The target was a bacterial DUF2188 domain-containing protein, possibly a single domain of it, with the sequence: MKRADLDTVLTHDGREWVVRADGIEARGADWGELDESLRRALAGSGRYAPGSRVRVFMGFDFETLPRWLRQYHYHYFNRWVEIRV

The starting antibody Fv, numbered sequentially along each chain, was: VH: DVQLQESGPSLVKPSQTLSLTCSVTGDSISDNYWSWIRKFPGNRLEYMGFVKYDGDTYYNPSLKSRISITRDTSKNQYYLDLNSVTTEDTATYYCANFSLRYWGQGTLVTVSA VL: DIVLTQSPATLSVTPGNSVSLSCRASQSVHVDLHWYQQKSHESPRLLIKYAWIRESGIPSRFSGSGSGTDFTLSINSVETEDFGMYFCQQSYSELVTFGGGTKLEIK

Structure prediction before any mutation:
Amino acid sequence: MKRADLDTVLTHDGREWVVRADGIEARGADWGELDESLRRALAGSGRYAPGSRVRVFMGFDFETLPRWLRQYHYHYFNRWVEIRV
Amino acid sequence: DVQLQESGPSLVKPSQTLSLTCSVTGDSISDNYWSWIRKFPGNRLEYMGFVKYDGDTYYNPSLKSRISITRDTSKNQYYLDLNSVTTEDTATYYCANFSLRYWGQGTLVTVSA
Amino acid sequence: DIVLTQSPATLSVTPGNSVSLSCRASQSVHVDLHWYQQKSHESPRLLIKYAWIRESGIPSRFSGSGSGTDFTLSINSVETEDFGMYFCQQSYSELVTFGGGTKLEIK
């Protein structure tokens, strides 16, 4: 059974990637910026000890798929990422 | 706003091909993914498959040998063909967009000798 | 296939009371779980997407919670127009699947 420490929704708002979970939001123009923004949000949340590894699932909301990305299969944008707080 | 409407015969004989049309307004079918879903008597919903804007398809493995989903971009329509039907294919058939946010009104198709 | 099990099959409720509907997945679907309402002679209506995100135009008395395998749809102060069928649907796997439904009926 695959388990995430944090399950999130990934969207694209036309300008940048956005990831949301309960009480947490992060943004970035690319996935590298997004992931660093998420690390800062997790660190600032008080929910995770410094140095913790947080395994994050990002489920992509297809309705937000920009036209320039439509050539890819929709599951391509679901992500697993490990964030070291 | 996107609107979808199913059309086709309401009665099909066993062993024939069930053929339905979905007419789409408010969006171009060449810009998105388009689905077929059916609801059996007793309220069981089954996802049948989709066609992409480029004509590529995905089919529910349980239907793969019998199903075809195609499109005609000049008419802004896409189609369901289900061959070799039995009475177990009696259902209300819906067309919908990929995320299943917009649905047609549904059309009941009865398969009866 | 990912099986979605909804419980109870039928809920009888007096208008004004609150209810919770359950959906359990046979394996983790993370947050890729969505809720629909279907009234008699109507097509399904999306209520909640991605476990907790209310669709535009859906009354605030509807809310969703859960992730992974266990999900809940809550309706605070049920109104007479809320009676009908409720389905969960997962989009995590390539094959979309639906739950068997919960019928919400007047007590």
């Amino acid at each position: 059974m695959k388990r995430a420490d944090l399950d999130t929704v990934l969207t694209h708002d036309g300008r940048e990637w956005v990831v949301r979970a309960d009480g947490i939001e992060a943004r970035g123009a690319d996935w590298g910026e997004l992931d660093e923004s998420l690390r800062r949000a997790l660190a600032g949340s008080g929910r995770y000890a410094p140095g913790s590894r947080v395994r994050v699932f990002m489920g992509f909301d297809f309705e937000t798929l920009p036209r320039w990305l439509r050539q890819y299969h929709y599951h391509y944008f679901n992500r697993w990422v490990e964030i070291r707080v | 706003d996107v609107q979808l409407q199913e059309s086709g015969p309401s009665l099909v004989k066993p062993s024939q091909t069930l053929s339905l049309t979905c007419s789409v307004t408010g969006d171009s079918i060449s810009d998105n993914y388009w689905s077929w879903i059916r609801k059996f008597p007793g309220n069981r919903l089954e996802y049948m498959g989709f066609v992409k804007y480029d004509g590529d398809t995905y089919y529910n493995p349980s239907l793969k040998s019998r199903i075809s989903i195609t499109r005609d971009t000049s008419k802004n329509q896409y189609y369901l063909d289900l061959n070799s039907v039995t009475t177990e294919d009696t259902a209300t058939y819906y067309c919908a967009n990929f995320s299943l946010r917009y649905w047609g009104q549904g059309t009941l198709v009865t398969v009866s000798a | 296939d990912i099986v979605l099990t909804q419980s109870p099959a039928t809920l009888s409720v007096t208008p004004g009371n609150s209810v919770s509907l359950s959906c359990r997945a046979s394996q983790s679907v993370h947050v890729d779980l969505h809720w629909y309402q279907q009234k008699s002679h109507e097509s399904p209506r999306l209520l909640i997407k991605y476990a907790w995100i209310r669709e535009s135009g859906i009354p605030s008395r509807f809310s969703g919670s859960g992730s992974g395998t266990d999900f809940t749809l809550s309706i605070n102060s049920v109104e007479t127009e809320d009676f009908g069928m409720y389905f969960c649907q997962q989009s995590y796997s390539e094959l979309v699947t639906f739950g068997g439904g919960t019928k919400l009926e007047i007590k």

All structures and binding effects described here were predicted by computation, and none was measured.

In round 1, the substitution of VL Val96 to Tyr was predicted to improve binding. Neither side chain at this CDR-L3 position made steady contact with the target, so the contacts did not explain the gain. The larger ring may have supported the neighboring loops. This variant became the baseline.

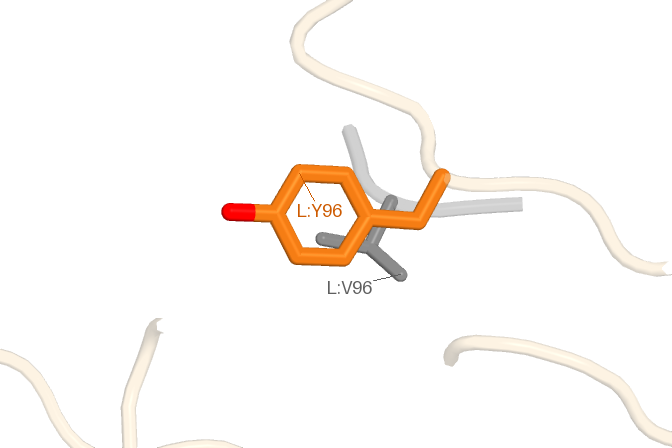
VL Val96 to Tyr, with no target residue near enough to draw; in the close-ups, old side chains are gray, new ones orange and target residues blue. Dashes in these pictures mark polar contacts in a single prediction; the text goes by what most predictions agree on, which may be fewer bonds.

Round 2 combined VH Ser28 to Tyr, VH Asn32 to His and VL Trp52 to Glu, and predicted affinity was far lower. In the baseline, Ser28 had no lasting contact, Asn32 grazed target Phe62, Glu63 and Arg70, and Trp52 in CDR-L2 lay against target Val9 and Arg20. The variant could not be placed reliably on the target. Replacing a broad ring with a carboxylate may have cost nonpolar contact, although any of the substitutions could have contributed. All were discarded.

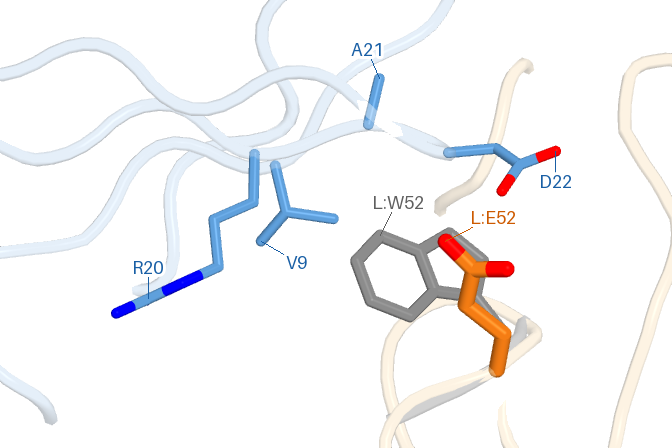
VL Trp52 to Glu, overlaid on the earlier pose, with target Val9, Arg20, Ala21 and Asp22.

Round 3 changed VH Asp27 to Lys, VL Asp32 to Pro and VL Tyr92 to Arg, a set predicted to be deleterious. Asp32 in CDR-L1 had formed a hydrogen bond with target Asn78, whereas proline, which has no polar side-chain group, only brushed target Phe57. Arg92 rested on Phe57 as the tyrosine had, and Lys27 lost the aspartate's faint contact with target Arg70. VL Trp52 gained packing on target Ala21. The lost hydrogen bond and proline's backbone constraint were possible causes, but neither was isolated. The baseline was retained.

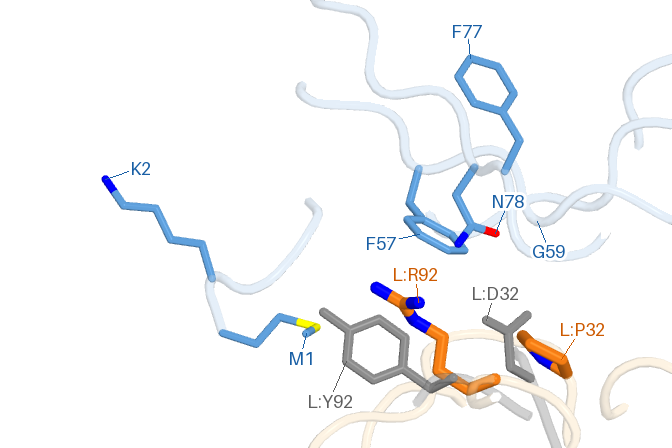
VL Tyr92 to Arg and Asp32 to Pro, with target residues including Phe57, Gly59 and Asn78.

In round 4, VL Glu94 to Asp was predicted to be neutral. The glutamate in CDR-L3 had no consistent partner, while the shorter aspartate, carrying the same charge, packed against target Tyr76. That contact apparently added little, and the substitution was not kept.

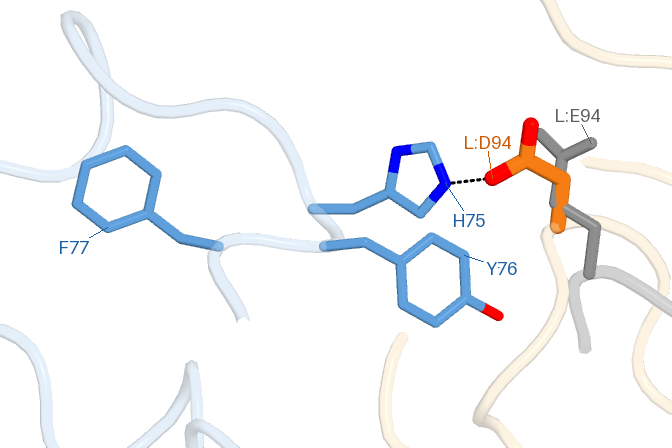
VL Glu94 to Asp beside target His75, Tyr76 and Phe77.

With VL His30 to Tyr, Asp32 to Tyr and Tyr50 to His, the round 5 variant was predicted to bind more weakly. His30 in CDR-L1 had hydrogen-bonded to target Asp7 and packed on Asp7, Phe57 and Trp80; tyrosine kept only the aromatic partners. Tyr50 in CDR-L2 had covered target Val9, Phe60 and Asp61 and bonded to the Phe60 backbone, but the shorter histidine lost Phe60. Tyr32 took up that backbone bond, kept the bond to Asn78 and packed on Phe57 and Gly59.

The pose also shifted. VH Asn32 gained target Arg70, VH Phe98 gained Tyr74 and VL Trp52 gained Ala21, while VL Tyr92 left Phe57. The new contacts apparently did not make up for those surrendered, and the baseline stood.

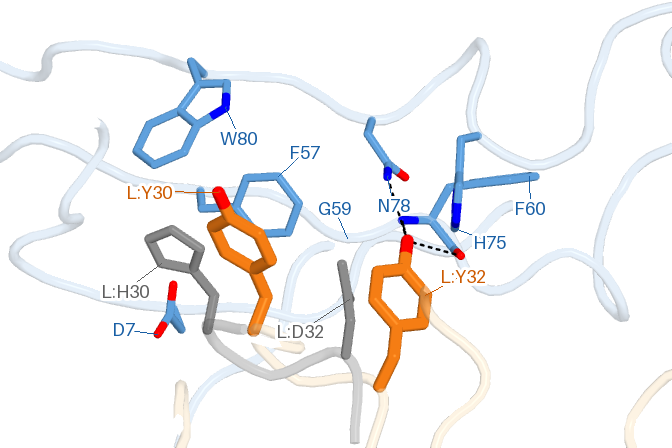
VL His30 to Tyr and Asp32 to Tyr, with target residues including Asp7, Phe57, Phe60, Asn78 and Trp80.

Round 6 introduced VL His30 to Asn, Tyr50 to Met and Trp52 to Gln, which together were computed to be strongly unfavorable. No dependable pose emerged. The original rings had covered a surface comprising target Asp7, Val9, Arg20, Phe57, Phe60, Asp61 and Trp80, and the replacements probably could not supply the same flat, rigid packing. The loss could not be assigned to any one position, and the set was dropped.

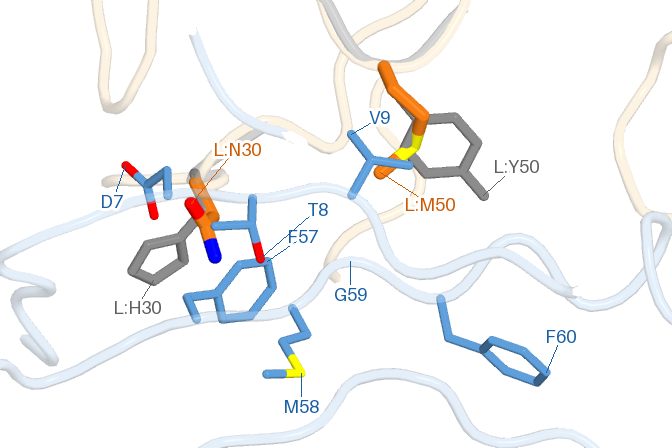
VL Tyr50 to Met and His30 to Asn, overlaid on the earlier pose, with target residues including Asp7, Val9, Phe57 and Phe60.

In round 7, VH Phe98 to Asn was predicted to impair binding. The phenylalanine in CDR-H3 had packed against target His75, whereas asparagine found no stable partner. VH Tyr33 also lost its packing on target Phe62, suggesting that the ring had helped to organize its surroundings. Phe98 was retained.

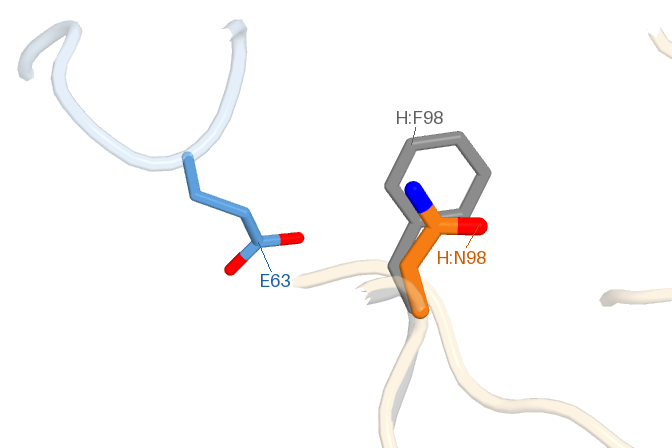
VH Phe98 to Asn near target Glu63, with the old binder overlaid on the new pose.

Round 8 changed VL His30 to Ile alone, and predicted affinity was much lower. The model no longer settled on a credible pose. Histidine had offered both a hydrogen bond to target Asp7 and a flat face for Phe57 and Trp80, and branched, nonpolar isoleucine could provide neither. This result isolated the importance of His30, which stayed in the baseline.

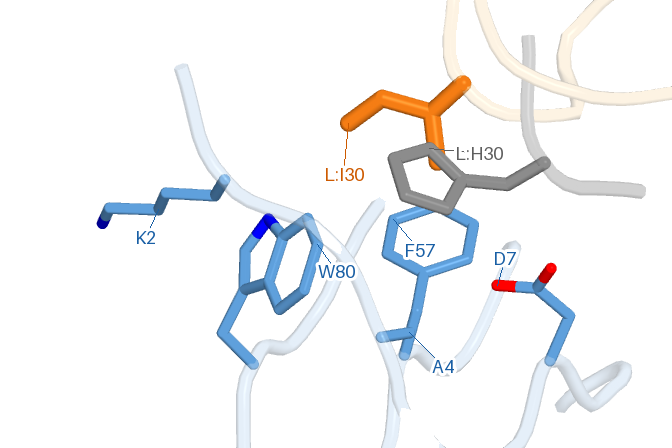
VL His30 to Ile, with target Lys2, Ala4, Asp7, Phe57 and Trp80.

The round 9 substitution, VH Lys52 to Tyr, was predicted to be beneficial. The lysine in CDR-H2 had only skimmed target Tyr74, the tyrosine made no persistent contact, and VH Asp31 lost its salt bridge with target Arg67. The contacts therefore did not account for the improvement, which may have been indirect. VH Tyr52 joined VL Tyr96 in the new baseline.

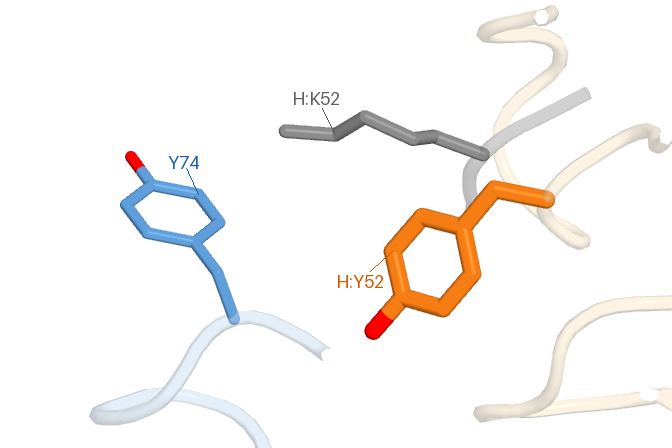
VH Lys52 to Tyr near target Tyr74.

In round 10, VH Phe98 to Leu left predicted affinity essentially unchanged. In this baseline the phenylalanine lightly touched target Glu63 and His75, and leucine packed on Phe62 instead. Taken with the asparagine result, this suggested that the position needed nonpolar bulk more than an aromatic ring. Leucine was not adopted.

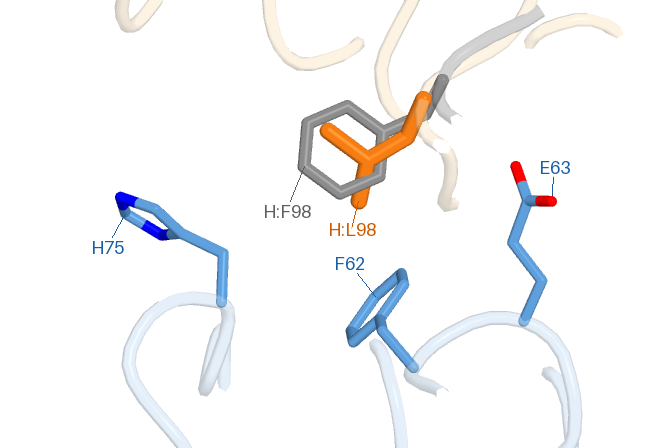
VH Phe98 to Leu, with target Phe62, Glu63 and His75.

Round 11 combined VH Asp27 to Ser, Tyr33 to Gly and Ser99 to Asp, and was predicted to impair binding severely. In CDR-H1 of the baseline, Asp27 formed a salt bridge with target Arg67, while Tyr33 packed on Phe62 and His75 and hydrogen-bonded to the latter. Ser99 in CDR-H3 packed against and hydrogen-bonded to target Glu63. The variant had no reliable pose. It removed a charge partner, deleted a ring and put an acid where it could repel Glu63, any of which might have mattered. The baseline was unchanged.

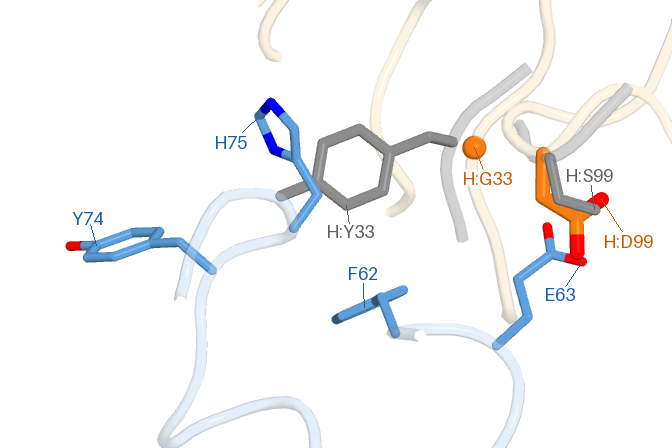
VH Tyr33 to Gly and Ser99 to Asp, overlaid on the earlier pose, with target Phe62, Glu63, Tyr74 and His75.

Round 12 repeated VL Glu94 to Asp, now alongside VH Tyr52, and it was computed to be unfavorable. Where glutamate had no steady contact, aspartate formed hydrogen bonds with target Tyr74 and His75. VH Tyr33 exchanged its packing on His75 for Tyr74, which VH Phe98 also reached. The rearrangement may have cost more than the new bonds returned. The substitution, neutral on the earlier baseline, was again left out.

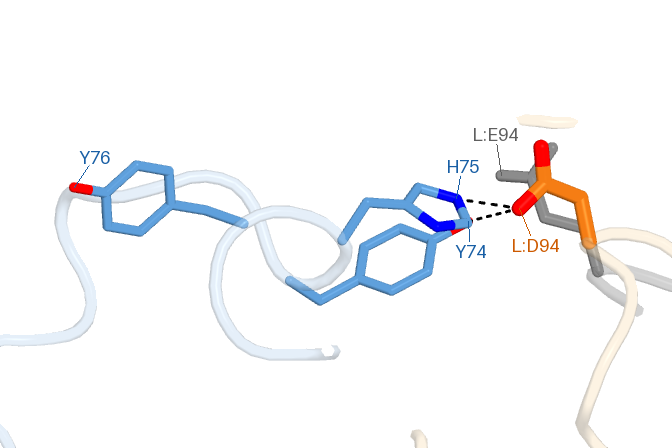
VL Glu94 to Asp beside target Tyr74, His75 and Tyr76.

For round 13, comprising VH Asp27 to Gln, VH Phe50 to Lys and VL Val31 to Ala, predicted affinity was far lower. No trustworthy pose was obtained. Neutral glutamine could not reproduce the salt bridge to target Arg67, and alanine offered less surface than the valine that had packed on target Asp7 and Val9. Phe50 had no regular target contact, but a charge there might have disturbed packing within the antibody. These effects could not be separated, and none of the substitutions was kept.

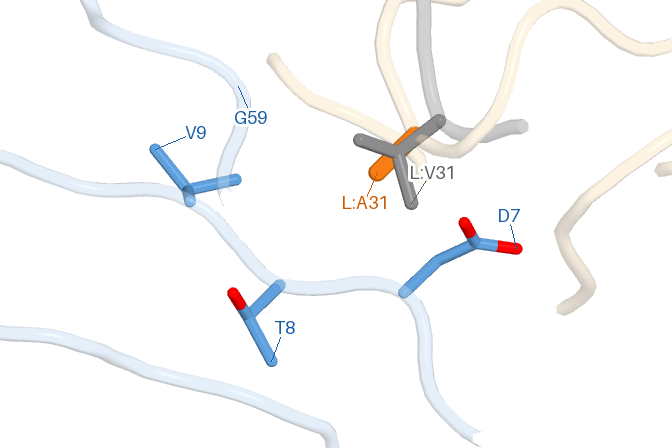
VL Val31 to Ala, with target Asp7, Thr8, Val9 and Gly59.

Round 14 changed VL His30 to Arg, Tyr50 to Trp and Tyr92 to Met, giving a variant predicted to bind more weakly. Arg30 still packed on target Asp7 and Phe57 but lost the hydrogen bond and Trp80. Trp50 kept Val9 and Asp61 and bonded to Asp61, but gave up Phe60. Met92 lay against target Met1 in place of Phe57.

As the pose moved, VL Val31 left target Val9 and VL Lys49 lost its salt bridge with Asp61. VH Asp31 gained Arg70, VH Tyr33 and Phe98 gained Tyr74, and Tyr33 left His75. A poorer overall fit of the VL loops was a plausible explanation, and the baseline was retained.

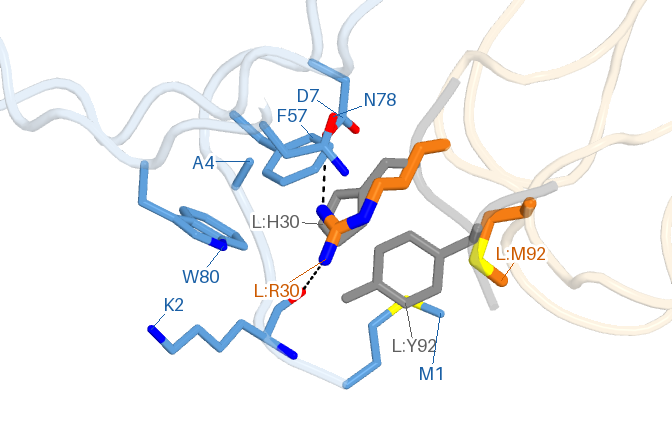
VL His30 to Arg and Tyr92 to Met, with target residues including Met1, Asp7, Phe57 and Trp80.

Round 15 combined VL Asp32 to Leu, Trp52 to Phe and Glu94 to Asp, and the variant was predicted to bind more tightly. Asp32 had by now been only marginally in contact with target Phe57, Gly59 and Asn78, whereas leucine packed on Phe57 and Gly59, a surface plausibly suited to a nonpolar side chain. Phe52 gave up the tryptophan's contact with target Val9, kept Arg20 and added Ala21 and Asp22. Asp94 just reached target His75 and Tyr76.

Elsewhere, VH Asn32 gained packing and a hydrogen bond with target Glu63, and VL Val31 gained Thr8. VH Ser99 lost its packing on Glu63, VL Lys49 its salt bridge with Asp61, and VL Tyr50 its bond to the Phe60 backbone. Since Asp94 had not helped alone, Leu32 and Phe52 were the likelier contributors, although neither was tested separately. All three entered the baseline.

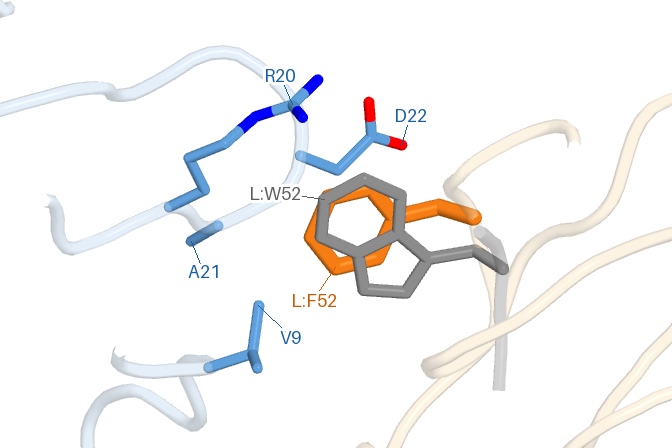
VL Trp52 to Phe, with target Val9, Arg20, Ala21 and Asp22.

In round 16, VH Phe98 to Thr was predicted to be strongly deleterious. Phenylalanine had packed on target Phe62, Glu63 and His75, and threonine held none of them. VH Asn32 also lost its hold on Glu63, although VH Ser99 regained packing there and VH Arg101 formed a salt bridge with it. As with asparagine, a small polar side chain seemed unable to replace nonpolar bulk, and Phe98 was kept.

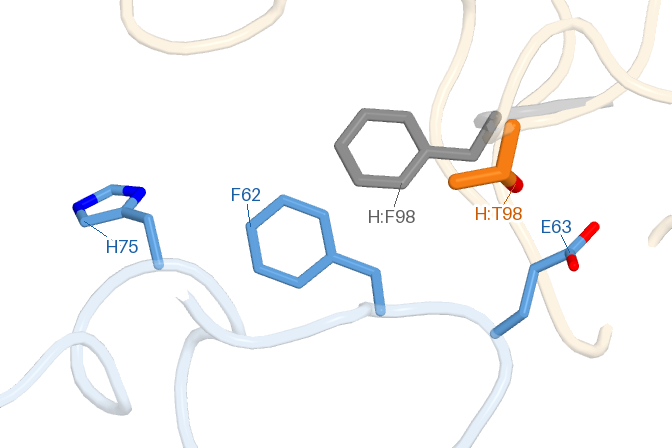
VH Phe98 to Thr, with target Phe62, Glu63 and His75.

The best design overall was that of round 15, carrying VH Lys52 to Tyr together with VL Asp32 to Leu, Trp52 to Phe, Glu94 to Asp and Val96 to Tyr. Its predicted affinity was much higher than that of the starting antibody, and its interface was modelled with confidence.

Its sequence was: VH: DVQLQESGPSLVKPSQTLSLTCSVTGDSISDNYWSWIRKFPGNRLEYMGFVYYDGDTYYNPSLKSRISITRDTSKNQYYLDLNSVTTEDTATYYCANFSLRYWGQGTLVTVSA VL: DIVLTQSPATLSVTPGNSVSLSCRASQSVHVLLHWYQQKSHESPRLLIKYAFIRESGIPSRFSGSGSGTDFTLSINSVETEDFGMYFCQQSYSDLYTFGGGTKLEIK

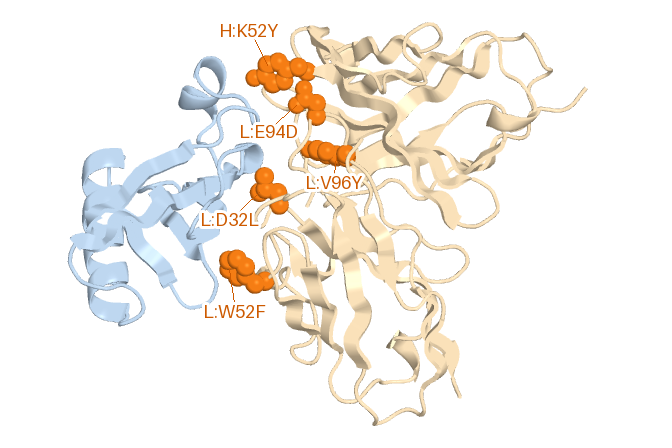
The whole final complex, with the target pale blue, the binder pale orange and side chains that differ from the start as orange spheres.

Against this target, the predictions favored a VL surface of rings and nonpolar side chains. The clearest preference was for His30, bonding to target Asp7 and packing on Phe57 and Trp80. Around it, Val31 covered target Asp7 to Val9, Leu32 and Tyr92 met Phe57, Tyr50 lay on Val9 and Asp61, and Phe52 spanned Arg20 to Asp22, although these positions were varied only in groups.

In VH, the predictions favored a large nonpolar residue at position 98 and Tyr33 beside target Phe62. The best design also had neutral hydrogen-bonding residues (Asn32, Asn97 and Ser99) around target Glu63, and an acidic Asp27 opposite Arg67. Tyrosines at VH 52 and VL 96 were favored without steady target contact. The changes to avoid were replacing VL His30 and placing a small polar residue at VH 98 and, on less direct evidence, stripping rings from the interface or setting an acid against Glu63.